Reshaping a nanobody against a Rheinheimera DUF6795 protein

The surface covered by the nanobody was a stretch of strands and neighboring loops on a DUF6795 domain-containing protein from Rheinheimera. Hydrophobic side chains lay in its middle, with acidic and other polar groups around them. All structures and outcomes described here came from computation, and no binding was measured.

Target sequence: MFSWFKKYDVHLSPAVQGQVLLNGQPLVGAVVSRELNYDKEFVDKTTTDAKGHFSFTEKNIRSRKPGSLWEMRTRQVIVVHHNQQPYLLWYLTTSSIKPQQAVVQRLAALNCDLKDEEQDQVFANVETPHFPHGVVSICRWPD

Starting nanobody sequence: EVQLVESGGGLVQAGGSLRLSCVASGIDISTALLAWYRQPPGNERDWVATITLKTTFYADSVKGRFTVSRDNAKNTLYLQMNSLEPEDTATYYCWDLRRRIWGQGTLVTVSS

Co-folded model of the target and the binder:
């Protein structure tokens, strides 16, 4: 029975390297949470260090779902709370099960200041050019 | 078009319970990132609780007394408020983190 279904490597998130500031000053000791949803939900947390830096390791899983459902997507959500108030650092939904160049680059430099407002940010999707990446984030990527 | 409409506020005795609703239209509540805020009379808006995809977060002042939940069939977010105190008196708002949209608010008055 299970021999009829192939298992796939599913890339849920690249490694994340980021920084959280408040008005240009490092936000120290803030809890940053990452939620990844595909066939199951995966949650991990970290805290910002003395320079406001935080990181998450790459997350990959094995799943049969890519072979079964047209509508399968990965949701990537990263949130920080300061004074127990939420700030959205990263929201992306993608149907890709493989690493995507622009997502890897952006999450390697997830630099955020809590004074900044959320924006819809669009960047090129090298792997699937007809479907640009649409990210909601307070974070900024200077040119 | 996205709208959030709060209801269920009213007058309640200290120690009582009340359940607030936030009905969403134009979005799917099951995947929305939502929060409850409250504004006490004459004060700034304070954060109460957040629900992300699977995780809930609570302000220290309400932790253990308030519970946030979803009803996907009704496209509704709930805030169950137990062991209410006079300090919980406020107008309660739901907020969509991603879209930055407020509801109109519902007033909760807790009498001593």
């Amino acid at each position: 029975m299970f021999s009829w279904f192939k298992k796939y490597d599913v890339h849920l998130s690249p490694a994340v390297q980021g920084q959280v500031l408040l008005n240009g000053q490092p936000l120290v000791g803030a809890v940053v949470s990452r939620e990844l949803n595909y066939d199951k939900e995966f949650v991990d947390k970290t805290t910002t260090d003395a320079k406001g830096h935080f990181s998450f390791t790459e997350k990959n899983i094995r799943s049969r779902k890519p072979g079964s459902l047209w509508e399968m997507r990965t949701r990537q959500v990263i949130v920080v709370h300061h004074n127990q108030q939420p700030y959205l650092l990263w929201y992306l939904t993608t149907s890709s099960i493989k690493p995507q160049q622009a997502v890897v680059q952006r999450l390697a430099a997830l630099n955020c200041d809590l004074k900044d407002e959320e924006q819809d940010q669009v960047f090129a999707n090298v792997e699937t050019p007809h479907f640009p990446h649409g990210v909601v984030s307070i974070c900024r990527w200077p040119d | 078009e996205v709208q959030l409409v709060e209801s269920g506020g009213g007058l309640v005795q200290a120690g009582g319970s009340l359940r607030l609703s936030c009905v969403a239209s134009g979005i799917d509540i099951s995947t929305a990132l939502l929060a409850w805020y409250r504004q006490p009379p004459g004060n700034e808006r304070d954060w109460v609780a957040t629900i992300t995809l699977k995780t809930t977060f609570y302000a220290d002042s309400v932790k253990g007394r308030f519970t946030v939940s979803r009803d996907n069939a009704k496209n509704t977010l709930y805030l169950q408020m137990n062991s209410l105190e006079p300090e919980d008196t406020a107008t309660y708002y739901c907020w969509d983190l991603r879209r930055r949209i407020w509801g109109q608010g519902t007033l909760v008055t807790v009498s001593s």

Residues were numbered sequentially along each chain, without an antibody numbering scheme. Of the nanobody's three binding loops, CDR1 lay against the target's Arg75, Val77, Leu88 and Tyr91, CDR2 gathered around the target's Glu35, and CDR3 reached from the target's Pro86 to Glu118. Every replacement was made in the nanobody, and each design was built on and compared with the running best, initially the starting sequence.

The first design combined T55N and Y58F in CDR2. Thr55 had made a backbone hydrogen bond to the target's Glu35, while Tyr58 had no steady contact. Predicted binding was weaker, and the nanobody could no longer be placed reliably. Asparagine may have altered the turn that presented the backbone to Glu35, though removing the tyrosine hydroxyl could also have mattered.

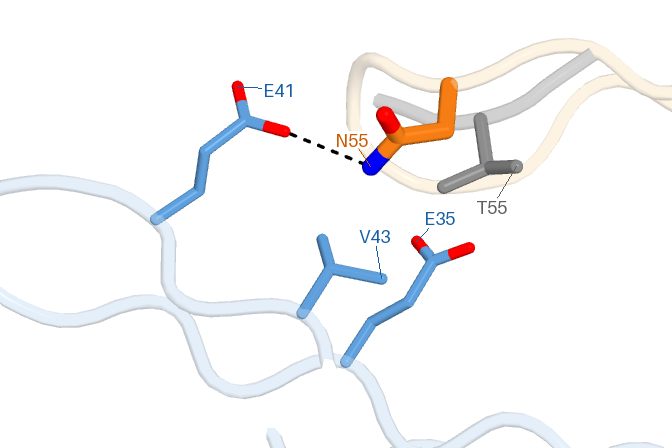
T55N is shown near the target's Glu35, Glu41 and Val43, with the old side chain gray, the new one orange and target residues blue. Each close-up shows one of several predicted models, with close polar atoms joined by dashes; some don't hold up in repeat predictions, and the text doesn't count them.

Next came A59H in CDR2 with L97I in CDR3. Ala59 had only grazed the target's Gln84, and Leu97 had rested on the target's Pro86. Computed binding went down, leaving the binding arrangement uncertain. Either the bulk of histidine or the branch close to the backbone in isoleucine might have been hard to accommodate.

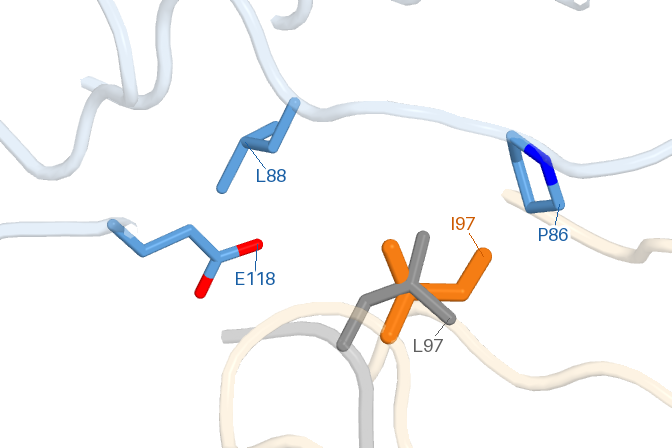
L97I is shown with the target's Pro86, Leu88 and Glu118.

Another design paired K54R in CDR2 with R98L in CDR3. Lys54 had lain against the target's Glu41 and bonded to Glu35 through its backbone. Arg98 had touched the target's Leu88, Tyr91 and Val136, with a hydrogen bond to Tyr91. Predicted binding was improved, and this became the running best. Arg54 kept the lysine's contacts. Leu98 stayed against Tyr91 and Val136 without the hydrogen bond, and both it and the nanobody's Leu33 lost touch with Leu88. A nonpolar side chain plausibly suited this hydrophobic patch better than a charged one, but the two replacements could not be judged separately.

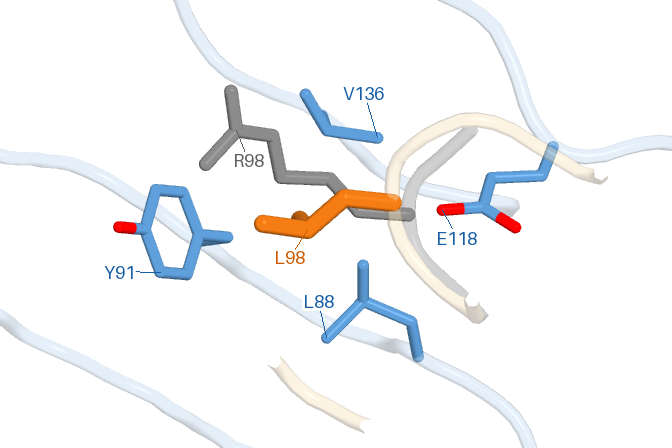
R98L is shown with the target's Leu88, Tyr91, Glu118 and Val136.

T55K and R100N were then made together. In the running best, Thr55 held the target's Glu35 through both backbone and side chain, and Arg100 in CDR3 formed salt bridges with the target's Glu118 and Asp120. Computed binding fell sharply, and no dependable complex emerged. Lysine lacks threonine's short, closely held hydroxyl, and neutral asparagine cannot form a salt bridge, so either loss could have been responsible.

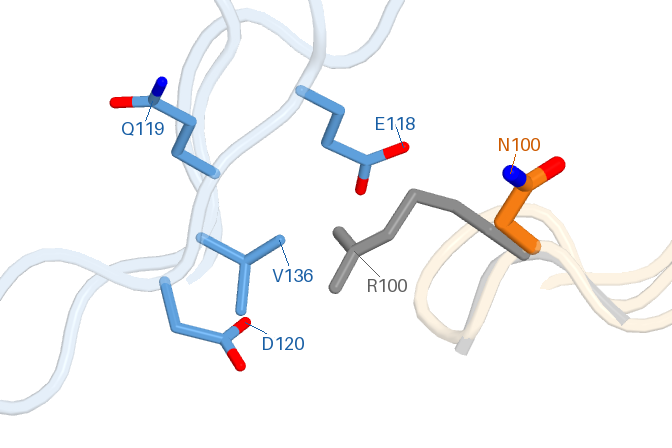
R100N is overlaid on the earlier design's pose beside the target's Glu118, Gln119, Asp120 and Val136.

R100L on its own put a hydrocarbon in place of the arginine that paired with the target's Glu118 and Asp120. Predicted binding was much weaker, with the nanobody's position unresolved. Because nothing else had changed, this design showed that position 100 mattered, most likely because the acidic patch needed a long, positively charged partner.

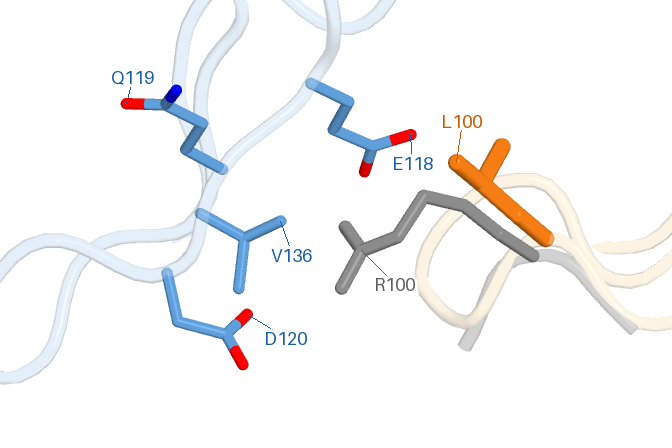
R100L is overlaid on the earlier design's pose beside the target's Glu118, Gln119, Asp120 and Val136.

L98I changed only the branching of the side chain that lay against the target's Tyr91 and Val136. Computed binding went up by a large margin, making this the running best. Ile98 kept Tyr91, though it no longer touched Val136 in this model. Elsewhere, the nanobody's Tyr37 gained a hydrogen bond to the target's Gln85, and its Phe57 met the target's Pro86. Its Arg54 and Asp60 lost backbone bonds to the target's Glu35 and Gln84, respectively, and its Trp47 left the target's His81. These shifts did not readily explain the size of the gain. Isoleucine may have shaped CDR3 so that the whole nanobody sat better.

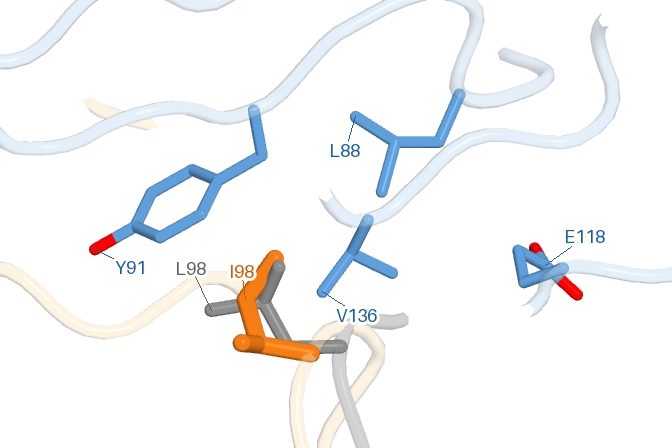
L98I is shown with the target's Leu88, Tyr91, Glu118 and Val136.

The following design carried T31R in CDR1 and I98R. Thr31 had sat against the target's Arg75, and Ile98 against the target's Tyr91. Predicted binding was greatly reduced, and the model offered no trustworthy placement. Arginine at 31 would have faced another positive charge, while arginine at 98 brought charge back to the hydrophobic patch. Both were plausible costs.

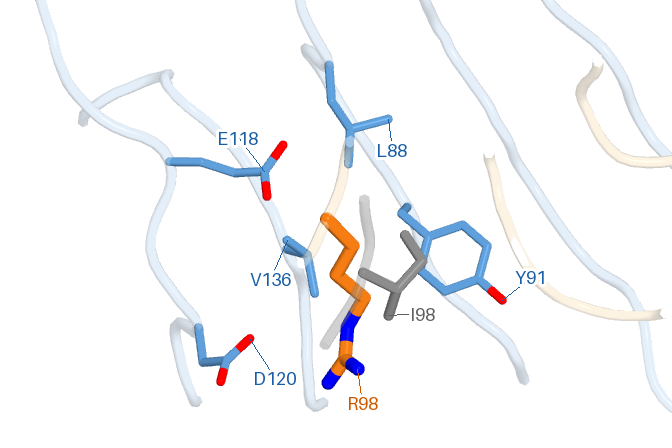
I98R is shown with the target's Leu88, Tyr91, Glu118, Asp120 and Val136.

L97I appeared again, now with R100P. Leu97 by this stage only brushed the target's Leu88 and Val136, while Arg100 lay along the target's Glu118 and formed a salt bridge with Asp120. Computed binding went down steeply, without a settled complex. Proline removed the charge and would have constrained the backbone. Given the R100L result, that could have been enough, so the design said little about isoleucine at 97.

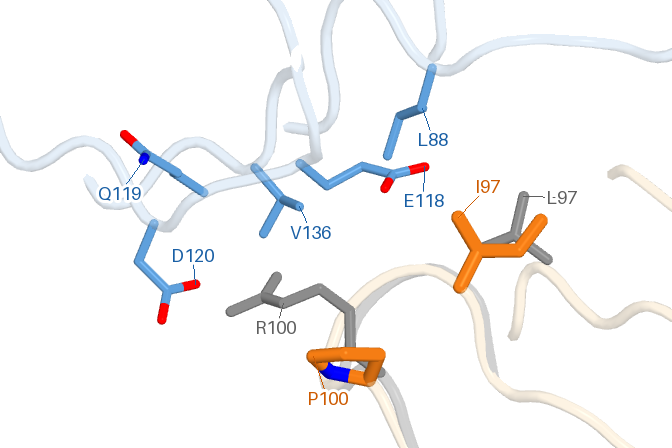
R100P and L97I are overlaid on the earlier design's pose beside the target's Leu88, Glu118, Gln119, Asp120 and Val136.

L97H alone placed a polar ring where leucine had made glancing contact with the target's Leu88 and Val136. Predicted binding was far weaker. Yet His97 lay against the target's Glu118 and hydrogen-bonded to it, the nanobody's Thr31 gained a backbone bond to the target's Tyr91, and its Leu33 regained the target's Leu88. The contacts did not explain the decline, a reminder that added hydrogen bonds need not make a better design.

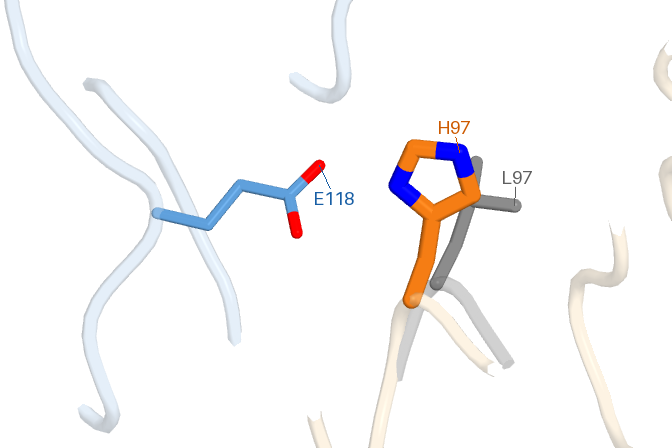
L97H is shown with the target's Glu118.

L97H was also combined with R54Y. Leu97 still sat at the fringe of the target's Leu88 and Val136, and Arg54 lay over the target's Glu41 and Val43, forming a salt bridge with Glu41. This time predicted binding was stronger, and both replacements entered the running best. Tyr54 spread across the target's Glu35, Asn37, Glu41 and Val43, hydrogen-bonded to Asn37 and restored the backbone bond to Glu35. The contacts seen with L97H alone returned, while the nanobody's Arg100 gained the target's Gln119 and its Leu53 left the target's Arg75. Tyrosine was the only difference from the previous design, so it made the difference when histidine was present. Its broad ring and hydroxyl probably fitted these strands better than arginine did, even without the salt bridge.

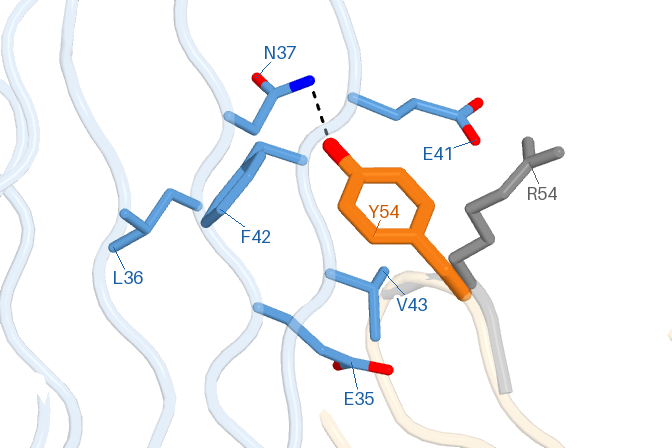
R54Y is shown with the target's Glu35, Leu36, Asn37, Glu41, Phe42 and Val43.

L33F in CDR1 was tried with Y58K. Leu33 had nestled among the target's Val77, Leu88 and Tyr91, whereas Tyr58 was only just in reach of the target's Gln84. Computed binding went down. Phe33 kept Val77 and Leu88 but exchanged Tyr91 for the target's Val79. Lys58 remained peripheral, and the nanobody's Leu53 returned to the target's Arg75. The ring may have fitted the hydrophobic center less well than leucine, although a cost from lysine could not be excluded.

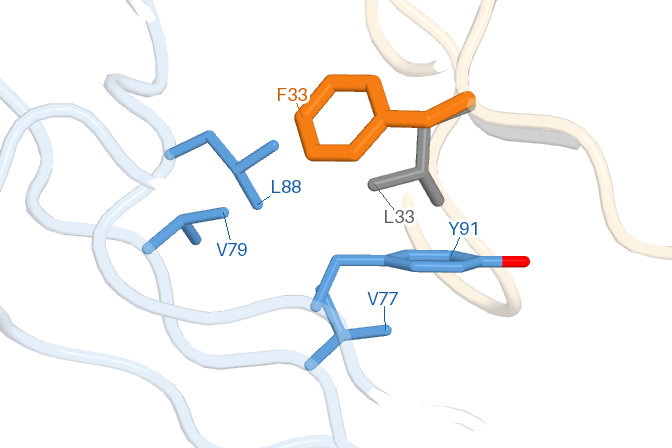
L33F is shown with the target's Val77, Val79, Leu88 and Tyr91.

F57V shortened a CDR2 side chain whose ring had rested on the target's His81 and Pro86. Predicted binding was reduced substantially, and where the nanobody sat became unclear. Valine was probably too small to span those two rings, suggesting that hydrophobic character was not enough without reach and a flat face.

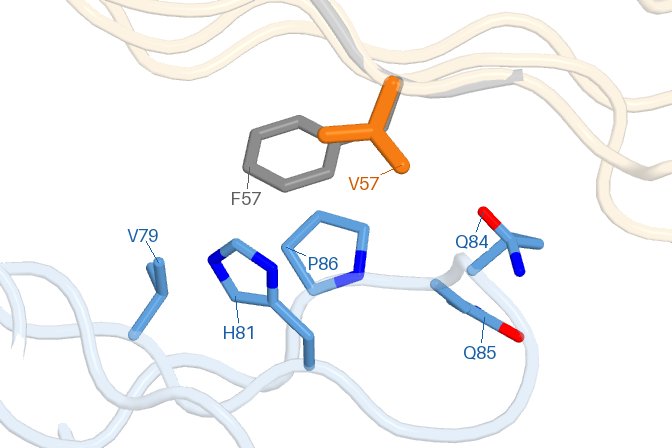
F57V is overlaid on the earlier design's pose beside the target's Val79, His81, Gln84, Gln85 and Pro86.

A further design joined L53P in CDR2 to R100K. Leu53 had touched the target's Glu35 and Val77 and bonded to Glu35 through its backbone. Arg100 had lain along the target's Glu118 and Gln119, paired with Asp120. Computed binding dropped a long way, and no reliable arrangement was found. Proline has no backbone NH to offer a carboxylate, and lysine keeps arginine's charge but lacks its broad hydrogen-bonding tip. Whether lysine alone would have served remained open.

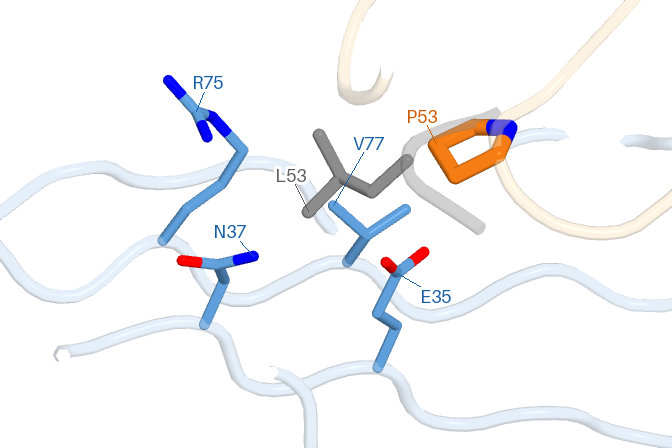
L53P is shown with the target's Glu35, Asn37, Arg75 and Val77.

T31V and L53Y were tested as a pair. Thr31 had touched the target's Arg75 and made a backbone bond to Tyr91, while Leu53 had sat against the target's Glu35 and Val77. Predicted binding was considerably weaker, with the docking left in doubt. Tyrosine may have crowded the space beside Glu35, or valine may have missed threonine's hydroxyl in these polar surroundings.

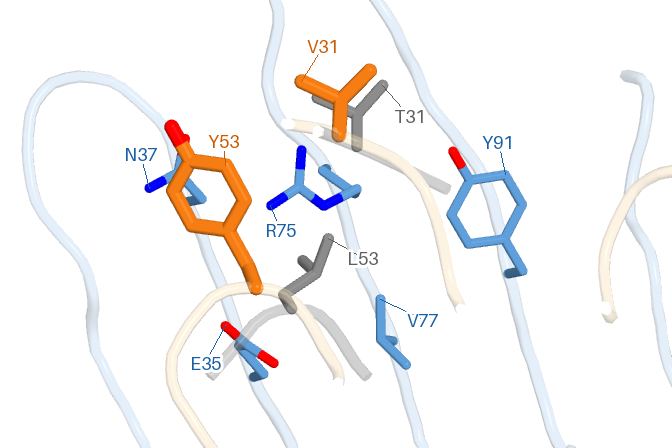
L53Y and T31V are shown with the target's Glu35, Asn37, Arg75, Val77 and Tyr91.

Another design brought together L33T and H97Y. Leu33 had contacted the target's Val77, Leu88 and Tyr91, and His97 had hydrogen-bonded to the target's Glu118. Computed binding went down markedly, and the model could not settle on a complex. Smaller, polar threonine would probably have covered the hydrophobic center poorly, and the longer tyrosine may not have matched histidine's geometry at Glu118.

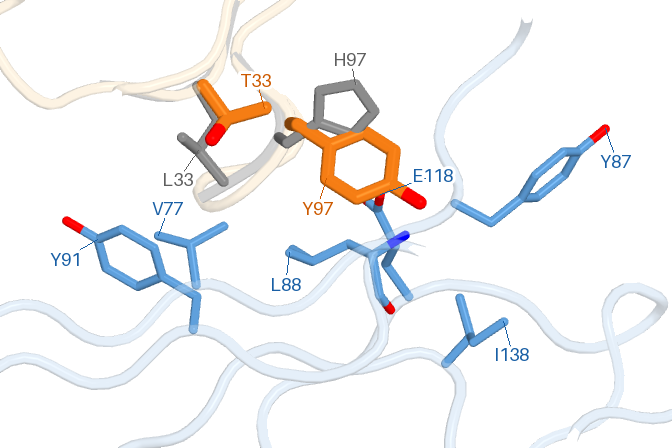
H97Y and L33T are overlaid on the earlier design's pose beside the target's Val77, Tyr87, Leu88, Tyr91, Glu118 and Ile138.

T31L was made alongside W95L, at the base of CDR3. Thr31 had engaged the target's Arg75 and Tyr91, while Trp95 had only skimmed the target's Glu118. Predicted binding was heavily reduced. Leu31 touched the target's Asn37 and Arg75 but lacked the bond to Tyr91, and Leu95 made no lasting contact. The nanobody's Leu33 lost the target's Leu88, and its Arg100 no longer lay against the target's Glu118 and Gln119. Tryptophan may have braced CDR3 despite its slight contact, or the larger residue at 31 may have displaced CDR1.

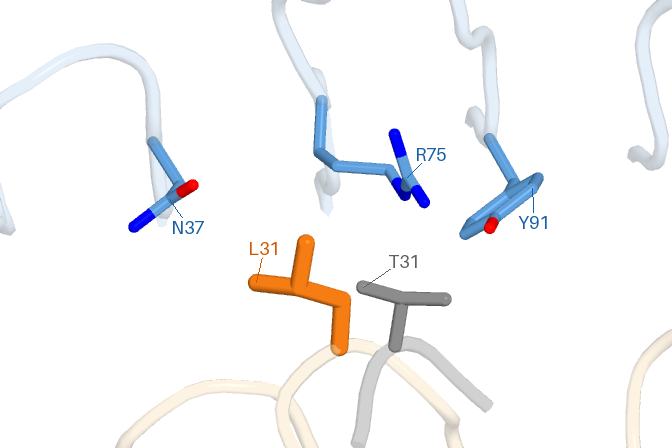
T31L is shown with the target's Asn37, Arg75 and Tyr91.

Y54G was paired with I98R. Tyr54 had covered the target's Glu35, Asn37, Glu41 and Val43, and Ile98 in the running best touched both the target's Tyr91 and Val136. Predicted binding was much weaker, and no convincing placement remained. Glycine removed the side chain and probably loosened CDR2, while arginine again put charge on a hydrophobic patch. Their shares of the loss were unknown.

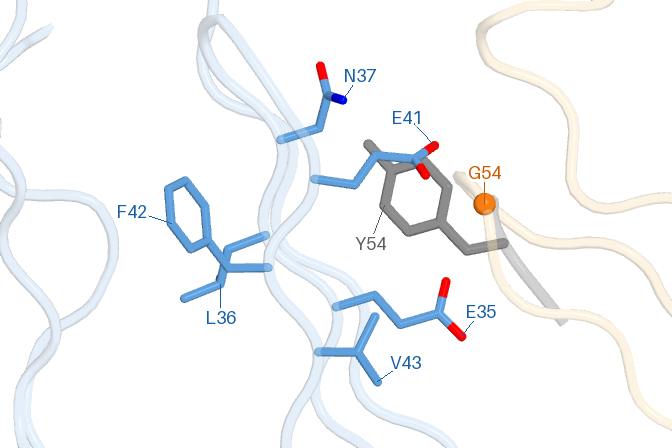
Y54G is shown with the target's Glu35, Leu36, Asn37, Glu41, Phe42 and Val43.

The best design overall was the one produced by R54Y with L97H. It differed from the start by K54Y, L97H and R98I, its predicted binding was far stronger, and its interface was modelled with confidence.

Final nanobody sequence: EVQLVESGGGLVQAGGSLRLSCVASGIDISTALLAWYRQPPGNERDWVATITLYTTFYADSVKGRFTVSRDNAKNTLYLQMNSLEPEDTATYYCWDHIRRIWGQGTLVTVSS

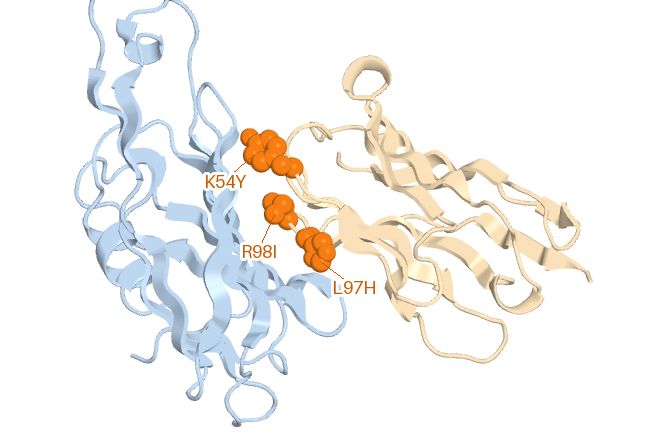
The whole final complex is shown with the target pale blue, the nanobody pale orange and the side chains that differ from the start as orange spheres.

The predictions favored a binder that covered this target's hydrophobic center and held the acidic groups on either side. At the center, that meant isoleucine at nanobody position 98 against the target's Tyr91 and Val136, with Leu33 retained against the target's Val77, Leu88 and Tyr91. On one side, the nanobody's Thr52, Leu53, Tyr54 and Thr55 surrounded the target's Glu35 with hydroxyl and backbone hydrogen bonds, and the tyrosine extended to the target's Asn37 and Val43. On the other, the nanobody's Arg100 supplied a long, positive side chain for the target's Glu118 and Asp120. The nanobody's Phe57 and framework Trp47 provided aromatic cover around the target's Pro86. Histidine at 97 reached the target's Glu118, but was part of an improvement only alongside Tyr54.

The predictions argued most directly against swapping Arg100 for a hydrophobic residue or shrinking Phe57. Less certainly, since the evidence came from paired replacements, they disfavored charge at 98, disturbing the CDR2 turn around the target's Glu35, and moving away from a small polar residue at 31 or leucine at 33.